The target is a bacterial Ig domain-containing protein from Pseudomonas lalkuanensis, possibly a single domain of it.

Target sequence: MRTTGALGGLLTGIVGILVPSARRYDWGISGTTSRPAGNSIRVEVTSSAGVTPLGTATPAANGTWRVTVSNSSIAPSSNPGATARSAFGTVRTSPVVAQ

Starting minibinder sequence: SSKLLKKIAKDFFDLEDEAYDNNMSDIEFNKKMLDLLEKYFKELNDKKEIKAVEKLKKRIDKAEKNGEEPDEEILEKIEELQAKVIEKAKELAQ

Co-folded model of the target and the binder:
Amino acid sequence: MRTTGALGGLLTGIVGILVPSARRYDWGISGTTSRPAGNSIRVEVTSSAGVTPLGTATPAANGTWRVTVSNSSIAPSSNPGATARSAFGTVRTSPVVAQ
Amino acid sequence: SSKLLKKIAKDFFDLEDEAYDNNMSDIEFNKKMLDLLEKYFKELNDKKEIKAVEKLKKRIDKAEKNGEEPDEEILEKIEELQAKVIEKAKELAQ
Repeated sequence: MRTTGALGGLLTGIVGILVPSARRYDWGISGTTSRPAGNSIRVEVTSSAGVTPLGTATPAANGTWRVTVSNSSIAPSSNPGATARSAFGTVRTSPVVAQ
Repeated sequence: SSKLLKKIAKDFFDLEDEAYDNNMSDIEFNKKMLDLLEKYFKELNDKKEIKAVEKLKKRIDKAEKNGEEPDEEILEKIEELQAKVIEKAKELAQ
């Protein structure tokens, strides 16, 4: 088990426009945790409607985790970001990069 | 332009996603992460951080040869470099 977040900002977010006219998006938020066992990662993003829950992840044994949402109606804000909260209290925020 | 920033973020996400799907070892993951960091610091022409990445690559190789996991300091430095490459790419996109 890792004792710290081994992979830097730990929080990589991308969002892409799947169908521009229908306002459908693919979201991908990933990162790492030093405490994978018994952990859960809650992810929120900044959408056009404000801070919006995106999903949760159970980390793999190697500490990596991801939340992916395909064909979502959640539209990114003009300057989107993601916040990840672990079950053990760690909070990290990173910009989300529009694809 | 934002093209570099988009490419960096996609490559980080794809690597983290691959590591998740394949239960990648810490050594393999950190080696691949350092390769990505070096690639992009070279594109940014950041000689200081290129040298920092090369030094960390050597420390990871040594840990691998000794059958050891990378120590916490190495991992924290990789974390800092990830944040820095994103920050610098964002500055160029402005």

All structures, and every rise or fall in binding, were computed rather than measured.

## Step 1: D26L

With D26L, in helix 2 of the binder, computed binding went up sharply. The aspartate had formed a salt bridge with target R2, whereas the leucine only grazed target N62. The binder also shifted: its Y20 gained a hydrogen bond to the backbone of target T58, and its E16 lost one to the backbone of target G31. The benefit may therefore have come from repositioning more than from leucine's own contact. This variant became the working design.

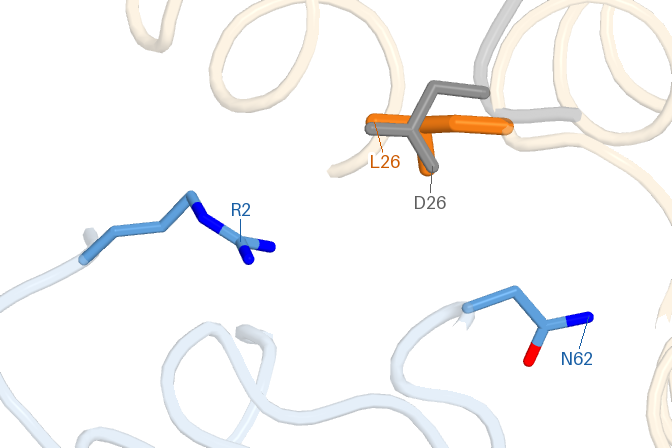
D26L near target R2 and N62, with the old side chain in gray, the new one in orange and target residues in blue. Each close-up shows one of several predicted models, with close polar atoms joined by dashes; the text counts only contacts that most of the models share.

## Step 2: K6Y/L75K

K6Y/L75K, in helices 1 and 4, raised computed binding. K6 had contacted only target Q99, while the broad tyrosine ring lay against V97, A98 and Q99. L75 had scarcely reached target R2, but K75 rested against target T32 and hydrogen-bonded to it. Either substitution could have supplied the gain, and both were carried forward.

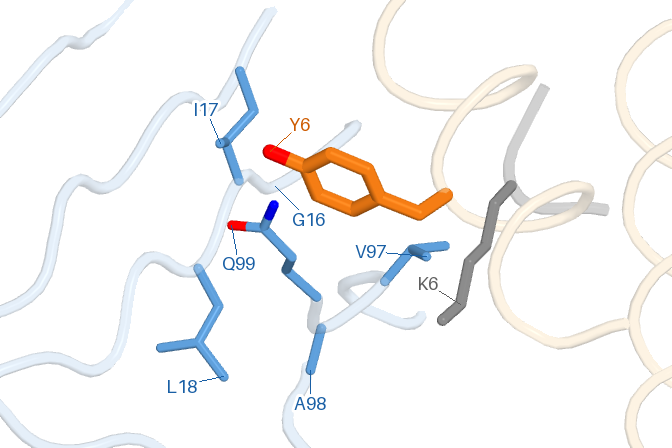
K6Y beside target V97, A98 and Q99.

## Step 3: Y6I

Y6I sent computed binding steeply down. Isoleucine kept target V97 and Q99 but lost A98, suggesting that a branched side chain covered this patch less well than the tyrosine ring. New contacts from binder F12 to target T12 and from binder E79 to target T32 did not compensate. Y6 stayed.

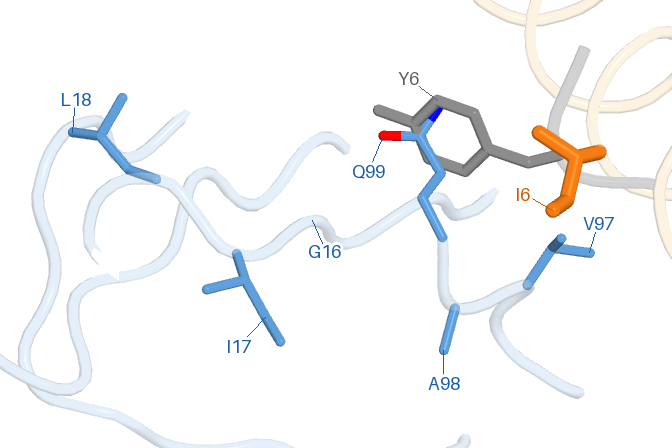
Y6I beside target V97, A98 and Q99.

## Step 4: E79D

After E79D, in helix 4, computed binding was about the same. The glutamate had brushed target T32, and the shorter aspartate hydrogen-bonded to the backbone of target G9 instead. Such a bond may do little more than replace one to water. The working design kept E79.

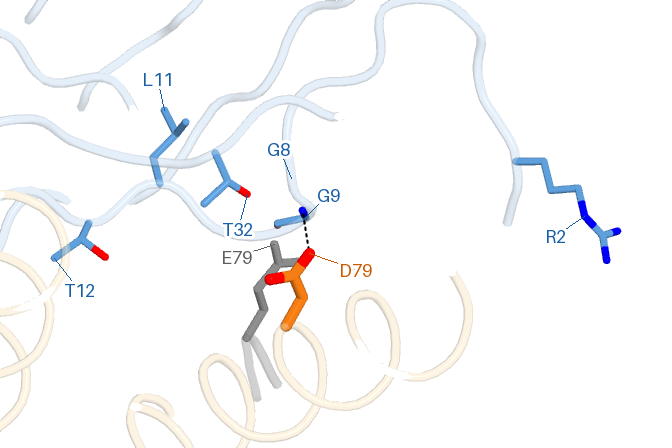
E79D with target G8, G9 and T32.

## Step 5: Y6H

Y6H brought a large drop in computed binding. Histidine still lay against target V97, A98 and Q99 and even added a hydrogen bond to the A98 backbone, although binder K75 lost its bond to target T32. These contacts do not readily explain so large a fall; perhaps the smaller, more polar ring suited the nonpolar V97 and A98 poorly. The substitution was dropped.

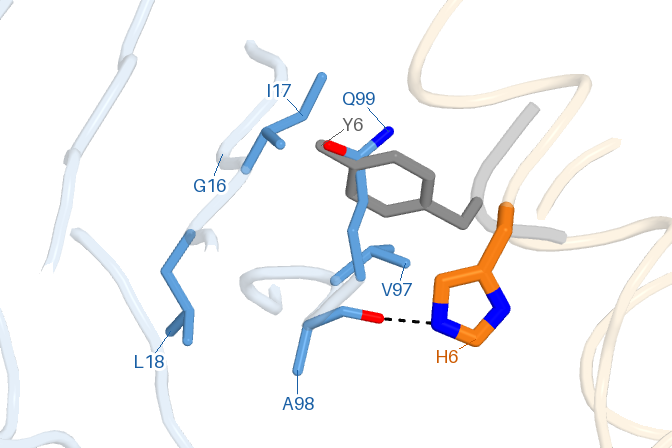
Y6H beside target V97, A98 and Q99.

## Step 6: M24E

M24E, in the loop after helix 1, left computed binding essentially unchanged. Both residues hydrogen-bonded to target N62 through their own backbone, an interaction that needs no particular side chain. M24 was retained.

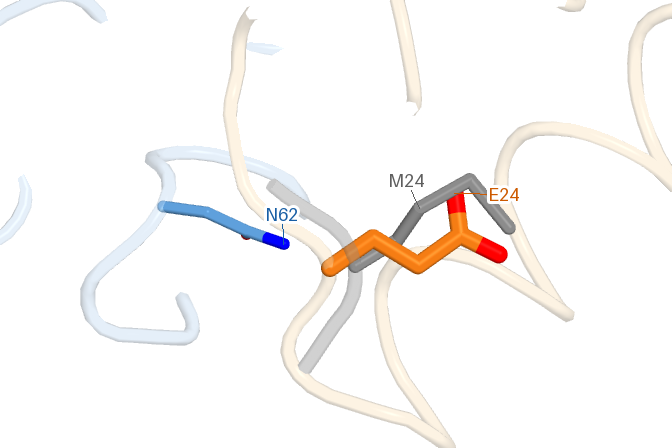
M24E next to target N62.

## Step 7: E16N

Computed binding with E16N, in helix 1, went up. In the working design, the glutamate had hydrogen-bonded to target S30 and, once again, to the G31 backbone. Asparagine gave up the S30 bond but stayed against that residue, kept the G31 bond and added contact with target T64. Binder F29 also met T64, while binder Y20 lost a backbone hydrogen bond to it. A shorter, neutral side chain plausibly fitted these uncharged strand residues at a lower cost in shed water. N16 joined the working design.

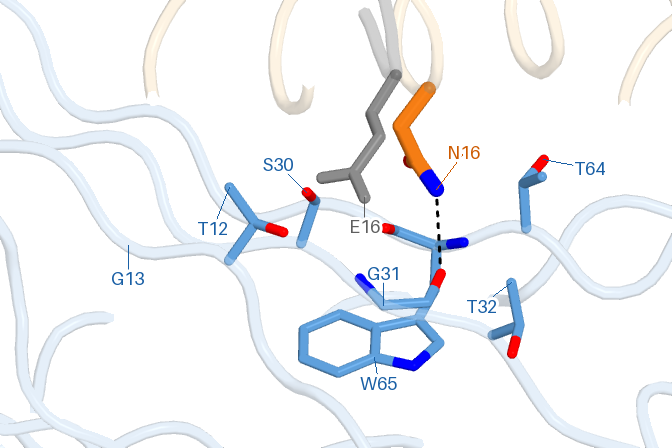
E16N among target S30, G31 and T64.

## Step 8: M24L

M24L made no appreciable difference to computed binding. Leucine preserved the backbone hydrogen bond to target N62, as glutamate had, so this loop position seemed indifferent to whether its side chain was charged or nonpolar. Methionine stayed.

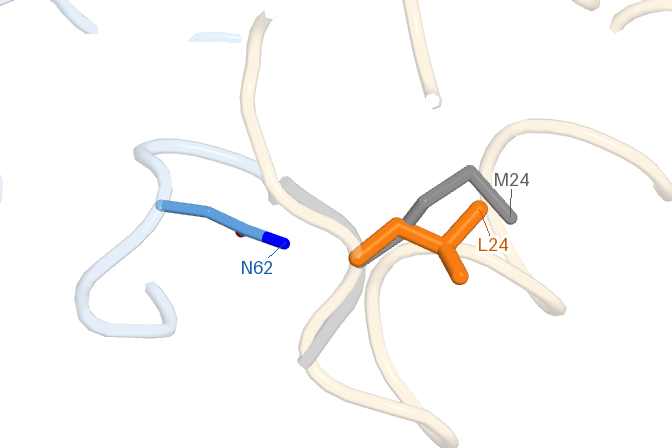
M24L next to target N62.

## Step 9: E80K

E80K reversed a charge in helix 4, and computed binding held level. Neither side chain made lasting contact with the target, which probably explains the lack of effect. The substitution was not kept.

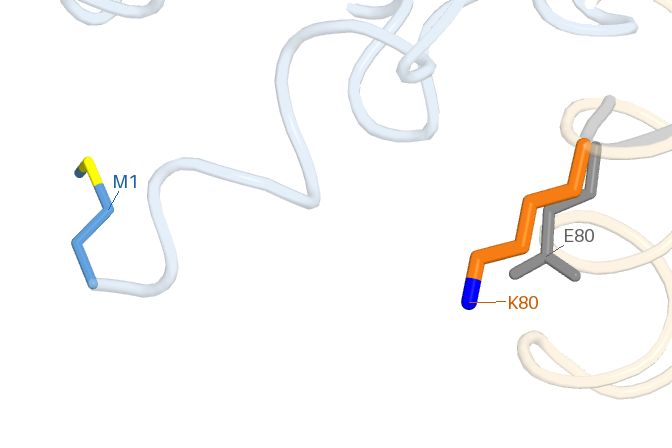
E80K shown with target M1.

## Step 10: Y6V/D17Q

The helix 1 pair Y6V/D17Q lowered computed binding. By now Y6 also reached target I14, and valine lost both that contact and A98, keeping V97 and Q99. Q17 still leaned on target R66 but, being neutral, could not keep the aspartate's salt bridge. Elsewhere, binder F29 gained target T32 and binder E79 left target L10. Either substitution could have been responsible, and neither was adopted.

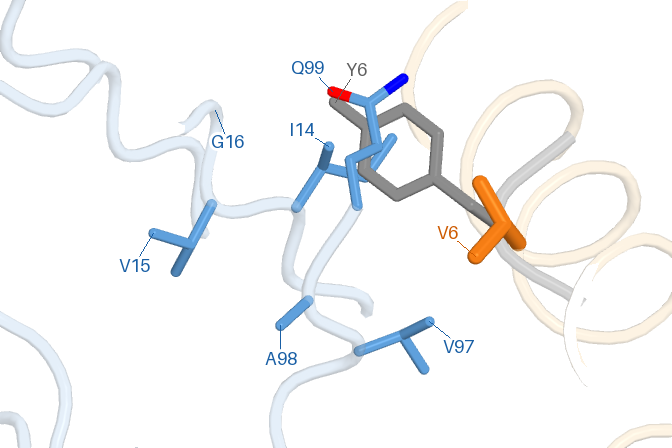
Y6V with target I14, V97, A98 and Q99.

## Step 11: D21G/M24F

With D21G/M24F, at the end of helix 1 and in the following loop, computed binding hardly moved. Glycine removed the salt bridge from D21 to target R66, while F24 maintained the backbone bond to target N62. Binder F13 moved into contact with R66 as binder D17 lost its close packing there. The D21 salt bridge appeared dispensable, at least in this pairing. The working design was unchanged.

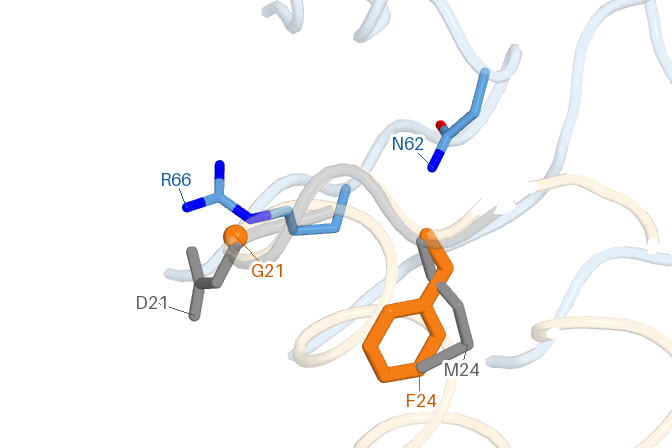
D21G/M24F with target N62 and R66.

## Step 12: Y20H

Y20H, in helix 1, gave much the same computed binding. Tyrosine had lain across target A60, T64, W65 and R66 and hydrogen-bonded to the T58 backbone. Histidine lost W65 and T58 but formed hydrogen bonds to the side chain and backbone of T64, possibly an even trade. Y20 remained.

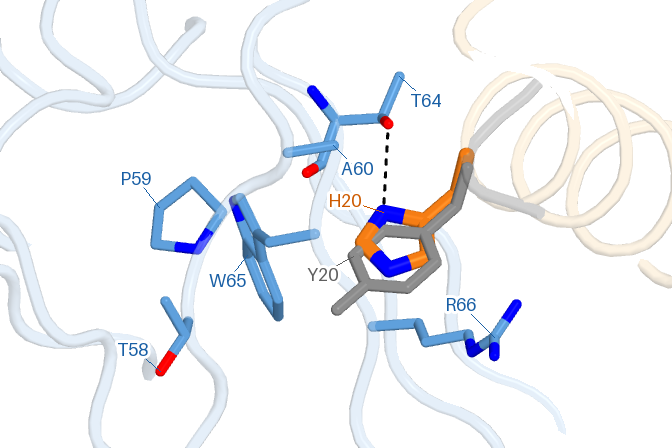
Y20H among target T58, A60, T64, W65 and R66.

## Step 13: K10F

When K10F was placed in helix 1, computed binding went far down. Lysine had rested on target I14, and phenylalanine touched both I14 and Q99. Binder Y6, one helical turn away, lost I14 while gaining a hydrogen bond to the backbone of target A98. Farther off, binder E79 traded target L10 for G9, and binder F29 gained target T32. The new ring may have crowded Y6 away from I14, though the contacts do not settle the cause. K10 was kept.

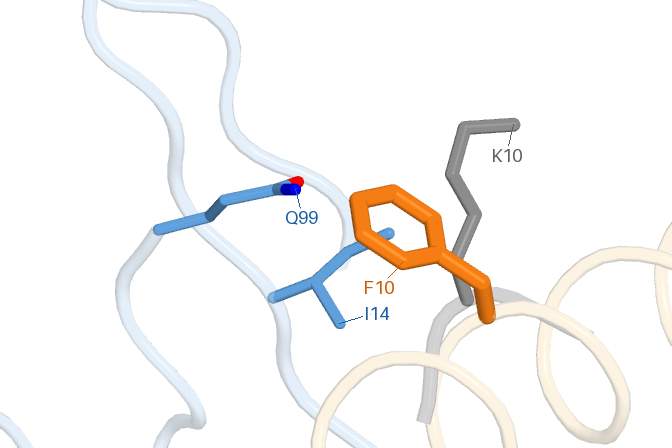
K10F with target I14 and Q99.

## Step 14: Y6F/N23Q

Y6F/N23Q left computed binding about where it was. Phenylalanine covered target I14, V97, A98 and Q99 just as tyrosine had, suggesting that the six-membered ring mattered more than the hydroxyl. In the binder's loop, Q23 only skimmed target A60, A61 and N62, much as N23 had skimmed the latter two. Neither was carried forward.

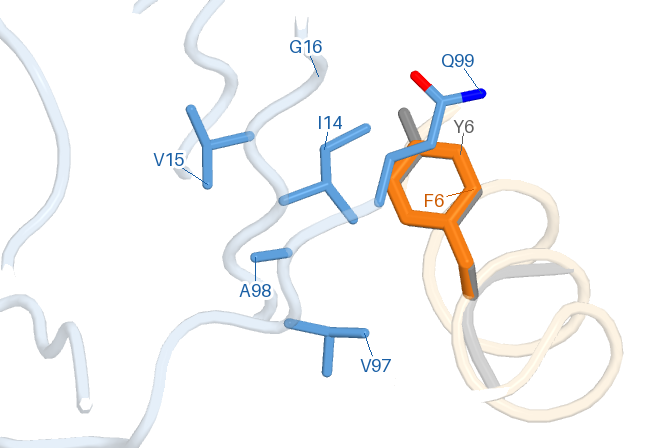
Y6F with target I14, V97, A98 and Q99.

## Step 15: F13Y/N16D

F13Y/N16D, both in helix 1, drove computed binding down sharply. Y13 retained phenylalanine's contacts with target I14, G28, I29 and S30 and added a hydrogen bond to T68. D16 bonded to target S30 but lost the G31 backbone bond and the T64 contact, while binder Y20 regained its backbone bond to T64. A penalty for negative charge at position 16 would agree with step 7, but the added hydroxyl at 13 could also have been costly. Both were discarded.

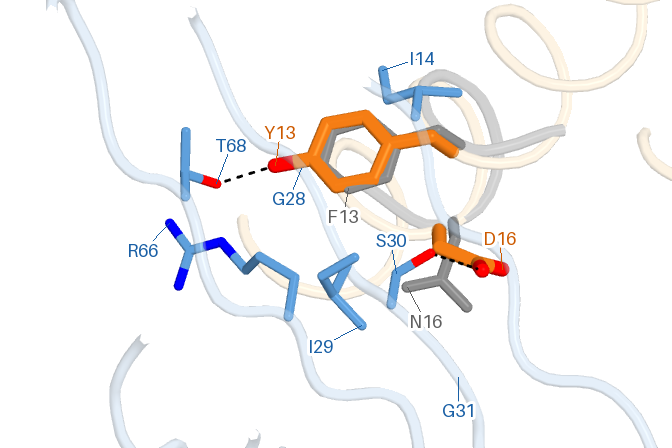
F13Y/N16D with target I14, G28, I29, S30, G31 and T68.

## Step 16: L26I/E80K

Following L26I/E80K, in helices 2 and 4, computed binding stayed roughly level. L26 had by now settled against target N62, which isoleucine only just reached, and position 80 again had no stable partner. A snug N62 contact from position 26 thus seemed unnecessary. The working design stood.

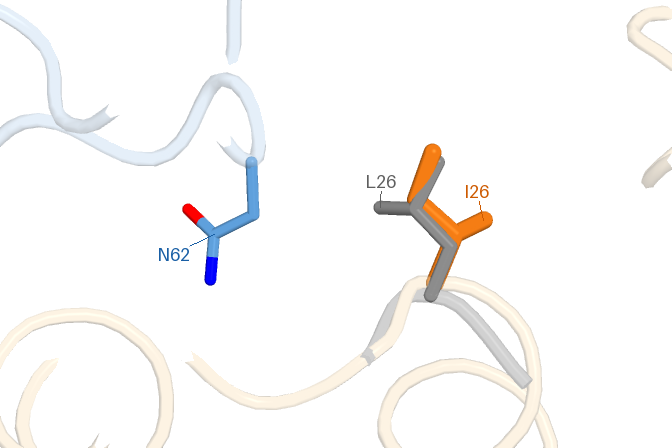
L26I next to target N62.

## What the target favored

The best design carried K6Y/E16N/D26L/L75K. Its computed binding was far above that of the starting design, and its interface was predicted with confidence.

Final sequence: SSKLLYKIAKDFFDLNDEAYDNNMSLIEFNKKMLDLLEKYFKELNDKKEIKAVEKLKKRIDKAEKNGEEPDEEIKEKIEELQAKVIEKAKELAQ

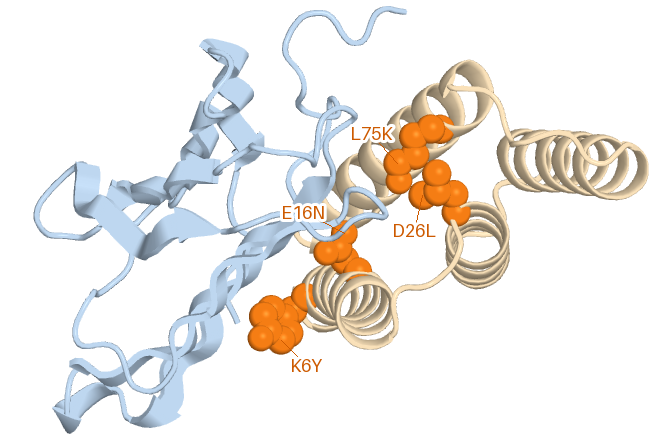
The whole final complex, with the target in pale blue, the binder in pale orange and the side chains changed by K6Y/E16N/D26L/L75K as orange spheres.

Helix 1 carried most of the modelled interface. Binder L5, Y6 and A9 gathered around target V97; binder Y6, K10 and F13 shared target I14; and binder D17, Y20 and D21 surrounded target R66. Helix 2 added contacts with target N62 and T64, and helix 4 with target T32 and the G8 to L10 loop.

The predictions favored a six-membered aromatic ring, tyrosine or phenylalanine, at binder position 6, a short neutral amide at 16, and leucine or isoleucine over aspartate at 26, even at the price of a salt bridge. They supported keeping F13, D17 and K75, although none was tested alone. They tolerated histidine at 20 and every substitution tried at 21, 23, 24, 79 and 80. The choices to avoid were a branched aliphatic side chain or histidine at 6, phenylalanine in place of lysine at 10, and probably a negative charge at 16.